# Nanobody variants against a cytosolic fatty-acid binding protein

The target was a cytosolic fatty-acid binding proteins domain-containing protein from Archelosauria.

Target sequence: MVDAFVGTWKLVDTNNFDEYMKALGVGFATRQVAGFTKPTTIIELDGDKVTVKTQSTFKNTEITFKLGEEFDETTADDRHVKSLVTLDGGKLIHVQKWEGKETSLVRELKDGKLVLTLTMGNVVSTRTYEKAT

Starting nanobody, numbered sequentially along the chain: EVQLVESGGGLVQPGGSLTLSCAASGFTVSRHLMAWYRQAPGKKRELVAYIVGDGATDYMDSVKGRFTISRDNAKNSVYLQMNSLRAEDTAVYYCAKVEFGLLLYRPGDFIYWGQGTLVTVSS

Predicted starting complex, target first:
């Protein structure tokens, strides 16, 4: 099931991402550049370890985790969060918790595309990726 | 004191080319994200292209393949080569130093602007 997410994915569409970043408290200059950038997401699987890399000209991040096991993550916007990634109903569900707050990053496959849904409170953003190779 | 001075704007016909220059002082351009923005009449100022410290670049979709951002570290300058210009490229173009605050969650980051240079694409 996670095998279906494995690959190199390039951003091709985005919606409401500035409002999501505002809800996280991301500063204006960072939002301008981050909203402009079209990152590549690389998802790898090695045994029971999943690695998700996000690469761009602006910023690179990498996390490695096991499904169902909480881990510490320093996010691209410099939050220190407790993260949990689960697979449920074919969706890869990543929840980040910090300072009594919560956001979710939900990945699913639709028509051969990777759709990332970002939720913070009432703010929802979608970012759509296509397989690079 | 951070200063950004744009030059090279002017009137050009559709399909023409211009090179915009940005002379920077008070900081080293190669250590920062440098960008070109533009603002057409009645529109919001929008990011056109940027170059980061390691020389990597990125562009808005509508200018990709036509515009090239570059940097001359010895002259502490940033350039925007604009080819195949179109009427919709008409705008005031601004050189920018993009500075990020210590805390990404706070409005401590900001953008330093030049005074701008007008590019008019018209028959």
């Amino acid at each position: 099931m996670v095998d279906a997410f494995v690959g190199t994915w390039k951003l091709v569409d985005t919606n409401n991402f500035d409002e999501y970043m505002k809800a996280l408290g991301v500063g204006f200059a960072t939002r301008q550049v981050a909203g402009f950038t079209k990152p590549t997401t690389i998802i790898e699987l090695d045994g029971d370890k999943v690695t998700v890399k996000t690469q761009s000209t602006f910023k690179n991040t990498e996390i490695t985790f096991k499904l169902g096991e909480e881990f510490d993550e320093t996010t691209a916007d410099d939050r220190h969060v407790k993260s949990l990634v689960t697979l449920d109903g074919g969706k890869l569900i990543h929840v980040q918790k910090w300072e009594g707050k919560e956001t979710s990053l939900v990945r699913e496959l639709k028509d051969g595309k990777l759709v990332l849904t970002l939720t913070m409170g009432n703010v929802v953003s979608t970012r759509t990726y296509e397989k690079a190779t | 004191e951070v200063q950004l001075v744009e030059s090279g704007g002017g009137l050009v016909q559709p399909g023409g080319s211009l090179t915009l220059s940005c002379a920077a002082s008070g900081f080293t351009v190669s250590r920062h994200l440098m960008a070109w923005y533009r603002q057409a009449p009645g529109k919001k100022r929008e990011l056109v292209a940027y170059i980061v410290g390691d020389g990597a670049t990125d562009y808005m979709d509508s200018v990709k393949g036509r515009f090239t951002i570059s940097r001359d570290n010895a002259k502490n300058s940033v350039y925007l080569q604009m080819n195949s210009l179109r009427a919709e490229d008409t705008a005031v173009y601004y050189c920018a130093k993009v500075e990020f605050g210590l805390l990404l969650y706070r409005p401590g980051d900001f953008i330093y602007w030049g005074q701008g240079t007008l590019v008019t694409v018209s028959s």

All structures and binding effects here are computational estimates that experiments would have to confirm.

1. Changing binder Asp58 to Phe in CDR2 and Tyr105 to Thr in CDR3 was predicted to be severely damaging. Asp58 had rested against target Phe36, whereas Tyr105 had no stable contact. The mutant could not be placed reliably on the target. A bulky ring may fit poorly where the small acid sat, but the two changes were not separated. The starting design remained the incumbent.

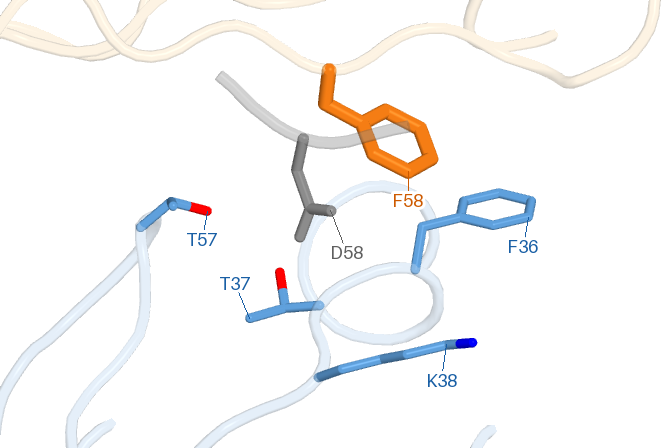
Binder Asp58 to Phe beside target Phe36, Thr37, Lys38 and Thr57, with the old side chain gray, the new one orange and target residues blue. These views use one predicted model apiece and draw its polar contacts as dashes; the text counts only contacts that most of the models share.

2. Binder Arg106 to Ala, in CDR3, gave a predicted loss. Neither residue held a steady contact with the target. Elsewhere, binder Val98 gained packing against target Ala29, but binder Asp109 lost its hydrogen bonds to target Thr30, suggesting an indirect effect through the shape of the loop.

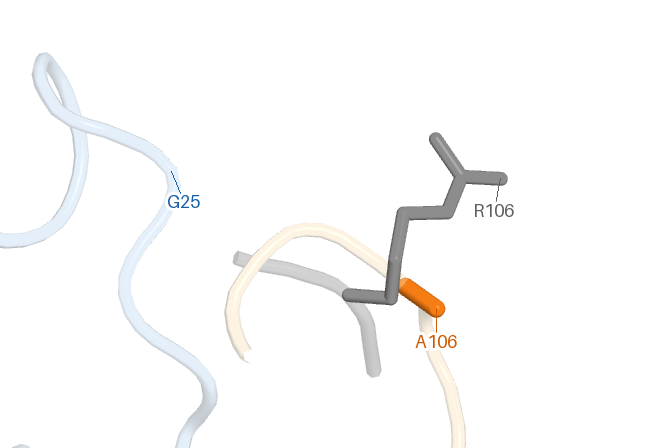
Binder Arg106 to Ala, shown with target Gly25.

3. Binder Leu33 to Phe in CDR1, together with Ile111 to Asn in CDR3, was predicted to be harmful. Phe33 kept target Val33 and also reached Phe58, while the polar Asn111 kept target Ala29 but gave up Phe28. The nanobody shifted, bringing its Tyr37 against target Ala29. It lost the salt bridge from its Asp61 to target Lys38 and the packing of its Phe100 on target Ala29 and Val33. Either the added bulk or the reduced hydrophobic surface could have been responsible.

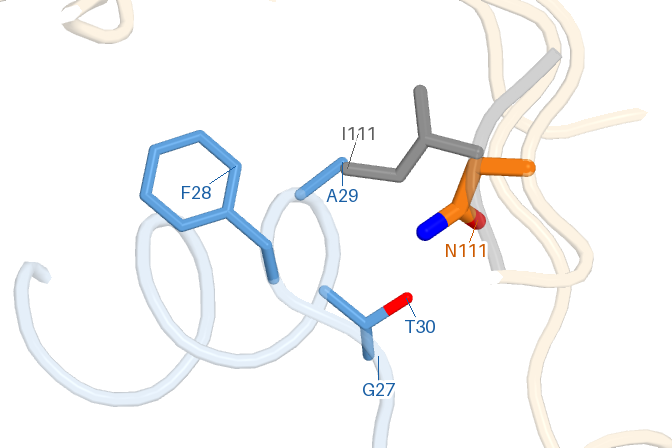
Binder Ile111 to Asn near target Gly27 through Thr30, with the old binder superimposed on the new pose.

4. A large predicted loss followed the change of binder Asp109 to Arg in CDR3. The aspartate had lain against target Gly27 and Ala29, hydrogen bonding to the backbone of Phe28, Ala29 and Thr30 and to the Thr30 side chain. These residues begin a helix, where exposed backbone amides generally welcome a carboxylate. Arginine presumably could not fill that role, and no dependable complex was obtained.

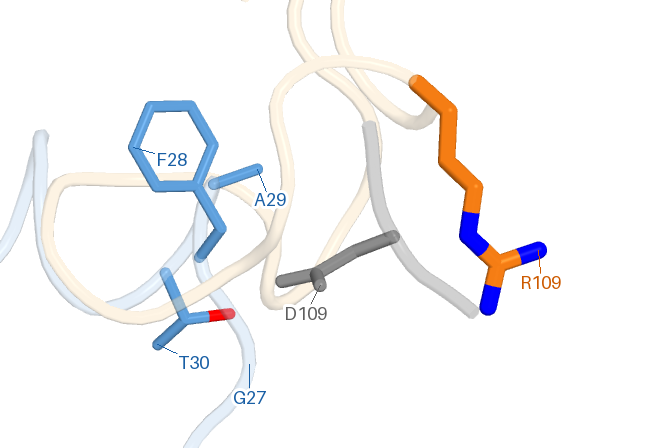
Binder Asp109 to Arg beside target Gly27 through Thr30, with the mutant superimposed on the earlier design's pose.

5. Binder Pro107 to Gly, in CDR3, was predicted to be advantageous. Position 107 showed no persistent contact in either form, but binder Leu103 now packed against target Asp78. Removing the proline ring may have freed the backbone enough for the loop to reach that strand. This mutant became the incumbent.

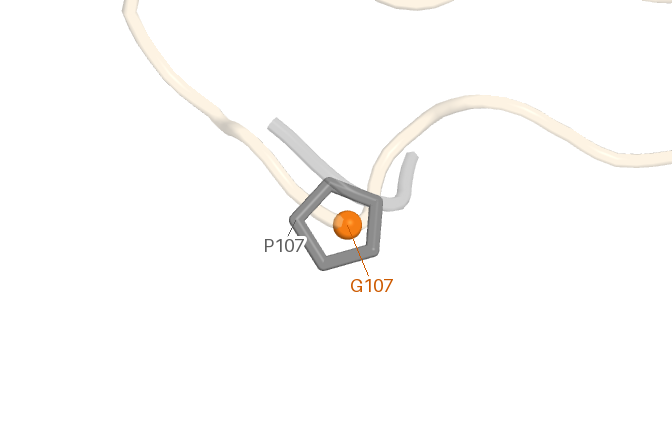
Binder Pro107 to Gly, with no target residue close enough to be drawn.

6. Pairing binder Arg31 to Ser in CDR1 with Leu103 to Phe in CDR3 produced a predicted gain. Binder position 31 had no steady contact before or after. Leu103 had touched target Asp78 and Arg79, and Phe103 touched only Asp78, but its neighbors engaged further. Binder Leu104 packed against target Thr30 and Asp77, and binder Tyr105 formed a backbone-to-backbone hydrogen bond with that aspartate, although binder Phe100 left target Val33. The loop may have settled more favorably, but neither change could be credited alone. Both were carried forward.

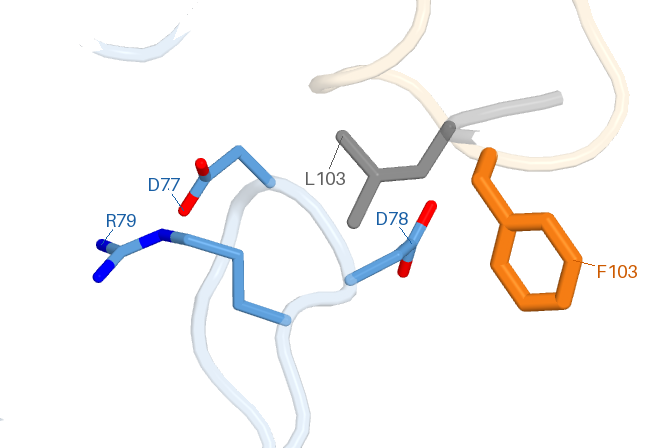
Binder Leu103 to Phe beside target Asp77, Asp78 and Arg79.

7. Binder Asp58 to Gly was predicted to be very harmful. The change removed the side chain from a residue that had packed against target Phe36, and the mutant had no well-defined binding orientation. Because it was made alone, it showed that this CDR2 position mattered, perhaps through that packing or through restraint of the local backbone.

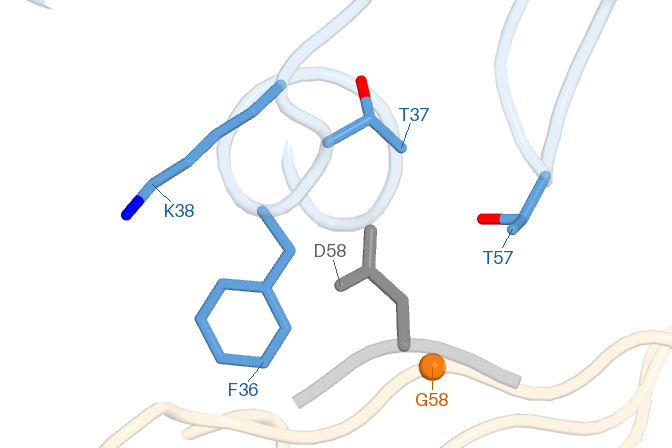
Binder Asp58 to Gly, shown with target Phe36, Thr37, Lys38 and Thr57.

8. Binder Tyr105 to Glu with Gly107 to His was predicted to be damaging. In the incumbent, Tyr105 lay across target Asp77, Asp78 and Arg79 and hydrogen bonded to Glu99, while binder Gly107 shared a backbone hydrogen bond with target Gly25. Neither replacement kept a stable contact. Packing by binder Leu104 and the salt bridge from binder Arg106 to target Glu99 also disappeared. Glutamate may suit this acidic patch poorly, and histidine may have disfavored the backbone shape that glycine allowed.

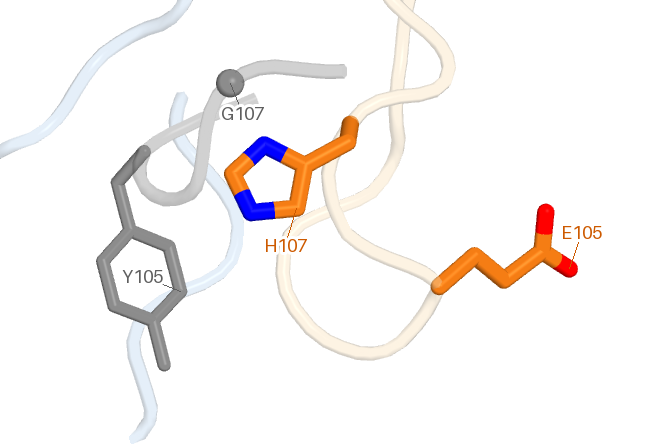
Binder Tyr105 to Glu and Gly107 to His, with the old binder superimposed on the new pose.

9. Changing binder Asp58 to Ile and Phe110 to Ser brought a large predicted loss. Asp58 had contacted target Phe36, whereas Phe110, in CDR3, only grazed target Ala29. No trustworthy placement emerged. The result agreed with a specific preference for aspartate at position 58, although losing the Phe110 ring could also have unsettled CDR3.

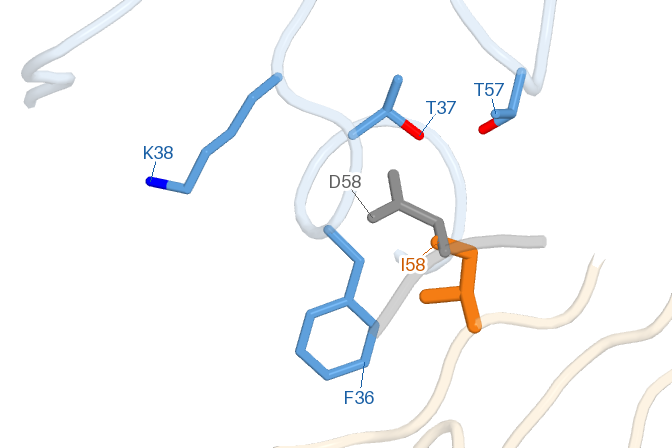
Binder Asp58 to Ile near target Phe36, Thr37, Lys38 and Thr57.

10. Binder Leu104 to Gly was predicted to be harmful. Leucine had spanned target Thr30 and Asp77 and made a backbone hydrogen bond with Gly27, whereas glycine merely brushed target Gly25. Binder Tyr105 also lost its hold on target Asp77 and Asp78. Binder Phe100 regained target Ala29 and Val33, which evidently did not compensate. The leucine probably braced CDR3 between the target's helix and its Asp77 loop.

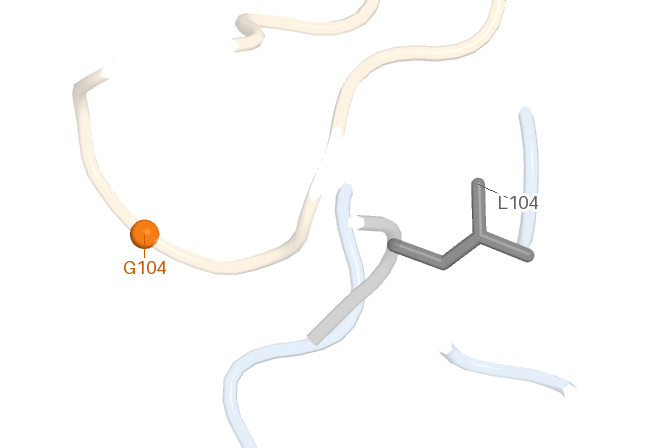
Binder Leu104 to Gly, with the old binder superimposed on the new pose.

11. For binder Phe100 to Glu, in CDR3, the predicted loss was large. The ring had packed against target Thr30 and Phe58, and without it the nanobody could not be positioned with confidence. A carboxylate would be expected to pay a high price for shedding water against this largely nonpolar surface.

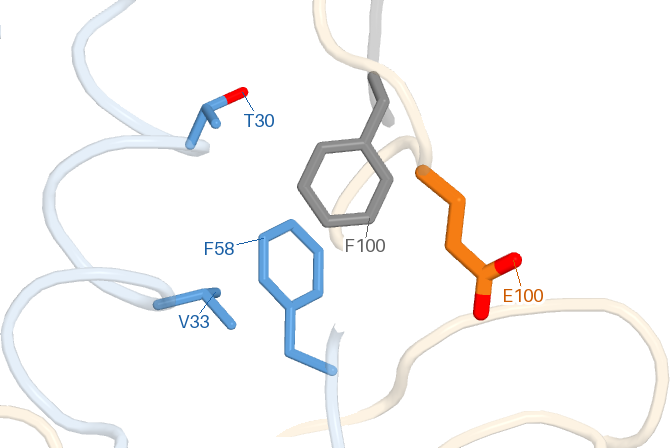
Binder Phe100 to Glu among target Thr30, Val33 and Phe58, with the mutant superimposed on the earlier design's pose.

12. Binder Tyr105 to Gln was predicted to be damaging. Glutamine retained none of the tyrosine's contacts with target Asp77, Asp78, Arg79 and Glu99, and the binder again lost its Leu104 packing and Arg106 salt bridge. Since glutamine is neutral and can form hydrogen bonds, the missing feature was probably the breadth and reach of the aromatic side chain.

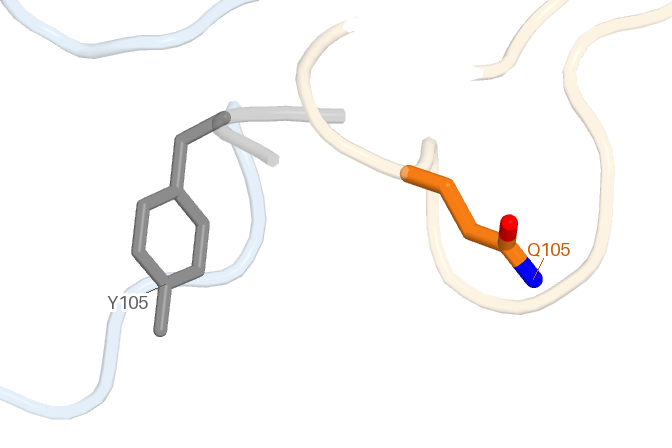
Binder Tyr105 to Gln, with the old binder superimposed on the new pose.

13. Binder Tyr105 to Lys combined with Asp109 to Thr was predicted to be highly damaging. The changes altered both the ring lying over target Asp77 through Arg79 and the acid bonded to target Phe28 through Thr30. The modelled complex was too uncertain to interpret. Threonine lacks the charge that probably suited the helix end, but its share of the loss could not be isolated.

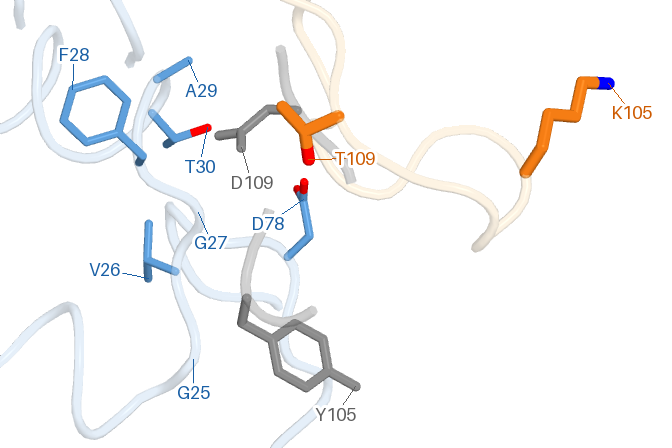
Binder Tyr105 to Lys and Asp109 to Thr near target Gly25 through Thr30 and Asp78, with the mutant superimposed on the earlier design's pose.

14. Binder Tyr105 to Arg with Arg106 to Asn gave a large predicted loss. Arg105 packed against target Gly25 in place of the tyrosine's partners and lay near the like charge of target Arg79. Asn106 lacked the salt bridge to target Glu99 and took over the backbone bond to target Gly25 from binder Gly107. Repulsion and the missing ion pair may have compounded the loss of the ring.

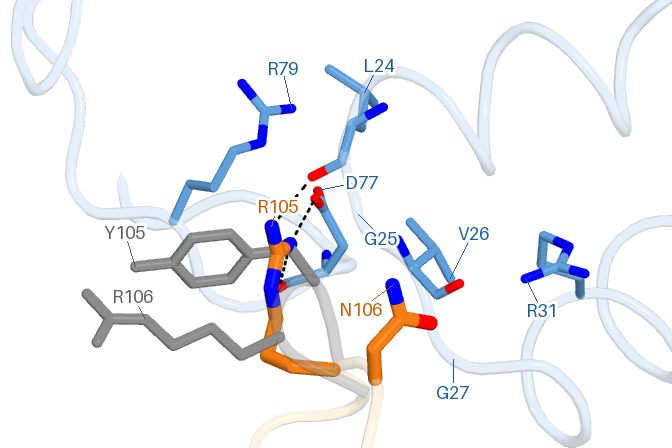
Binder Tyr105 to Arg and Arg106 to Asn, shown with target Leu24 through Gly27, Arg31, Asp77 and Arg79.

15. Binder Val98 to Ile, in CDR3, was predicted to be helpful. Valine had lightly touched target Ala29, and isoleucine lightly touched both Ala29 and Val33. Binder Leu33 gained packing against target Phe58, as did binder Tyr105 against target Glu99. The extra carbon may have filled a small gap and adjusted the surrounding fit. This mutant became the incumbent.

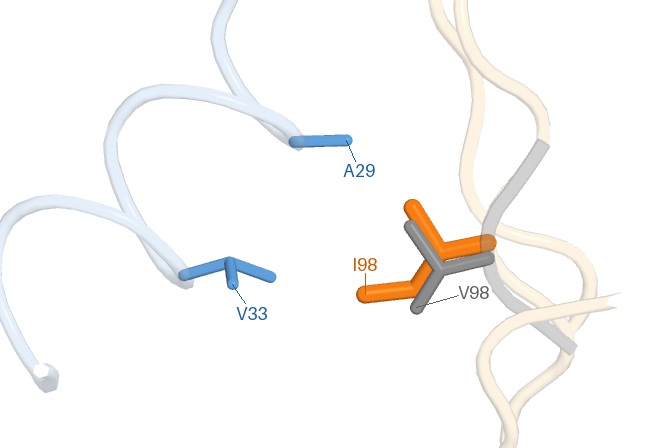
Binder Val98 to Ile beside target Ala29 and Val33.

16. Binder Tyr105 to Gln, now made in the Ile98 background, was predicted to be very harmful. The tyrosine's contacts with target Asp77, Asp78, Arg79 and Glu99 dwindled to a marginal touch on Asp78. Binder Leu104 left target Asp77, binder Arg106 lost its salt bridge, and binder Asp58 lost a hydrogen bond to target Thr57. As in mutant 12, the ring appeared to support contacts beyond its own.

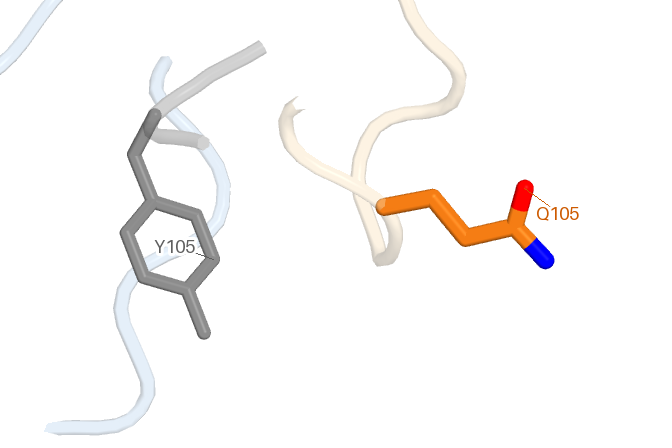
Binder Tyr105 to Gln, with the old binder overlaid on the new pose.

17. Changing binder Asp109 to Met led to a large predicted loss. Methionine could not be expected to reproduce the aspartate's hydrogen bonds to target Phe28 and Thr30, and no reliable binding arrangement was found. Together with the arginine mutant, this suggested that the helix end needed the carboxylate, and that avoiding positive charge was not enough.

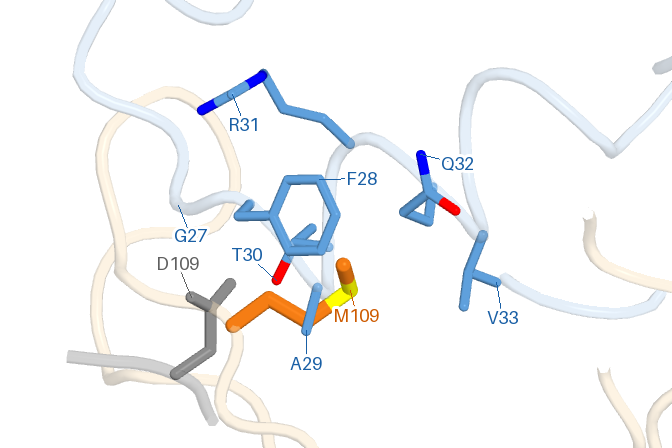
Binder Asp109 to Met near target Gly27 through Val33, with the mutant superimposed on the earlier design's pose.

The best design overall was mutant 15, a large predicted gain over the start. It carried the binder changes Arg31 to Ser, Val98 to Ile, Leu103 to Phe and Pro107 to Gly.

Final sequence: EVQLVESGGGLVQPGGSLTLSCAASGFTVSSHLMAWYRQAPGKKRELVAYIVGDGATDYMDSVKGRFTISRDNAKNSVYLQMNSLRAEDTAVYYCAKIEFGLFLYRGGDFIYWGQGTLVTVSS

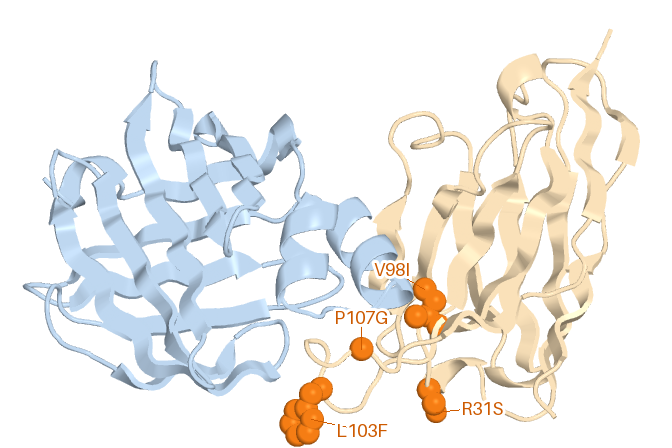
The whole final complex, with the target pale blue, the binder pale orange and side chains that differ from the start as orange spheres.

Against this target, the predictions favored a binder with a short acid at 109 to meet the start of the target helix, an aromatic ring at 100 against target Thr30 and Phe58, and aspartate at 58 beside target Phe36 and Thr57. Binder Leu47, Tyr50 and Met60 also covered target Phe36, and binder Asp61 paired with target Lys38, though these positions were never varied. Aliphatic residues at binder positions 33, 98 and 111 appeared to suit the nonpolar face of the helix.

The predictions also favored a CDR3 that reached the target patch formed by Asp77, Asp78, Arg79 and Glu99. On the binder, this meant a hydrophobic Leu104, an aromatic, hydrogen-bonding Tyr105, a positive Arg106 and a flexible Gly107, with Phe103 supported only in combination with Ser31. They disfavored replacing either aspartate at 58 or 109, putting an acid at 100, trimming the side chains at 104 or 106, and exchanging the Tyr105 ring for a flexible polar or charged side chain.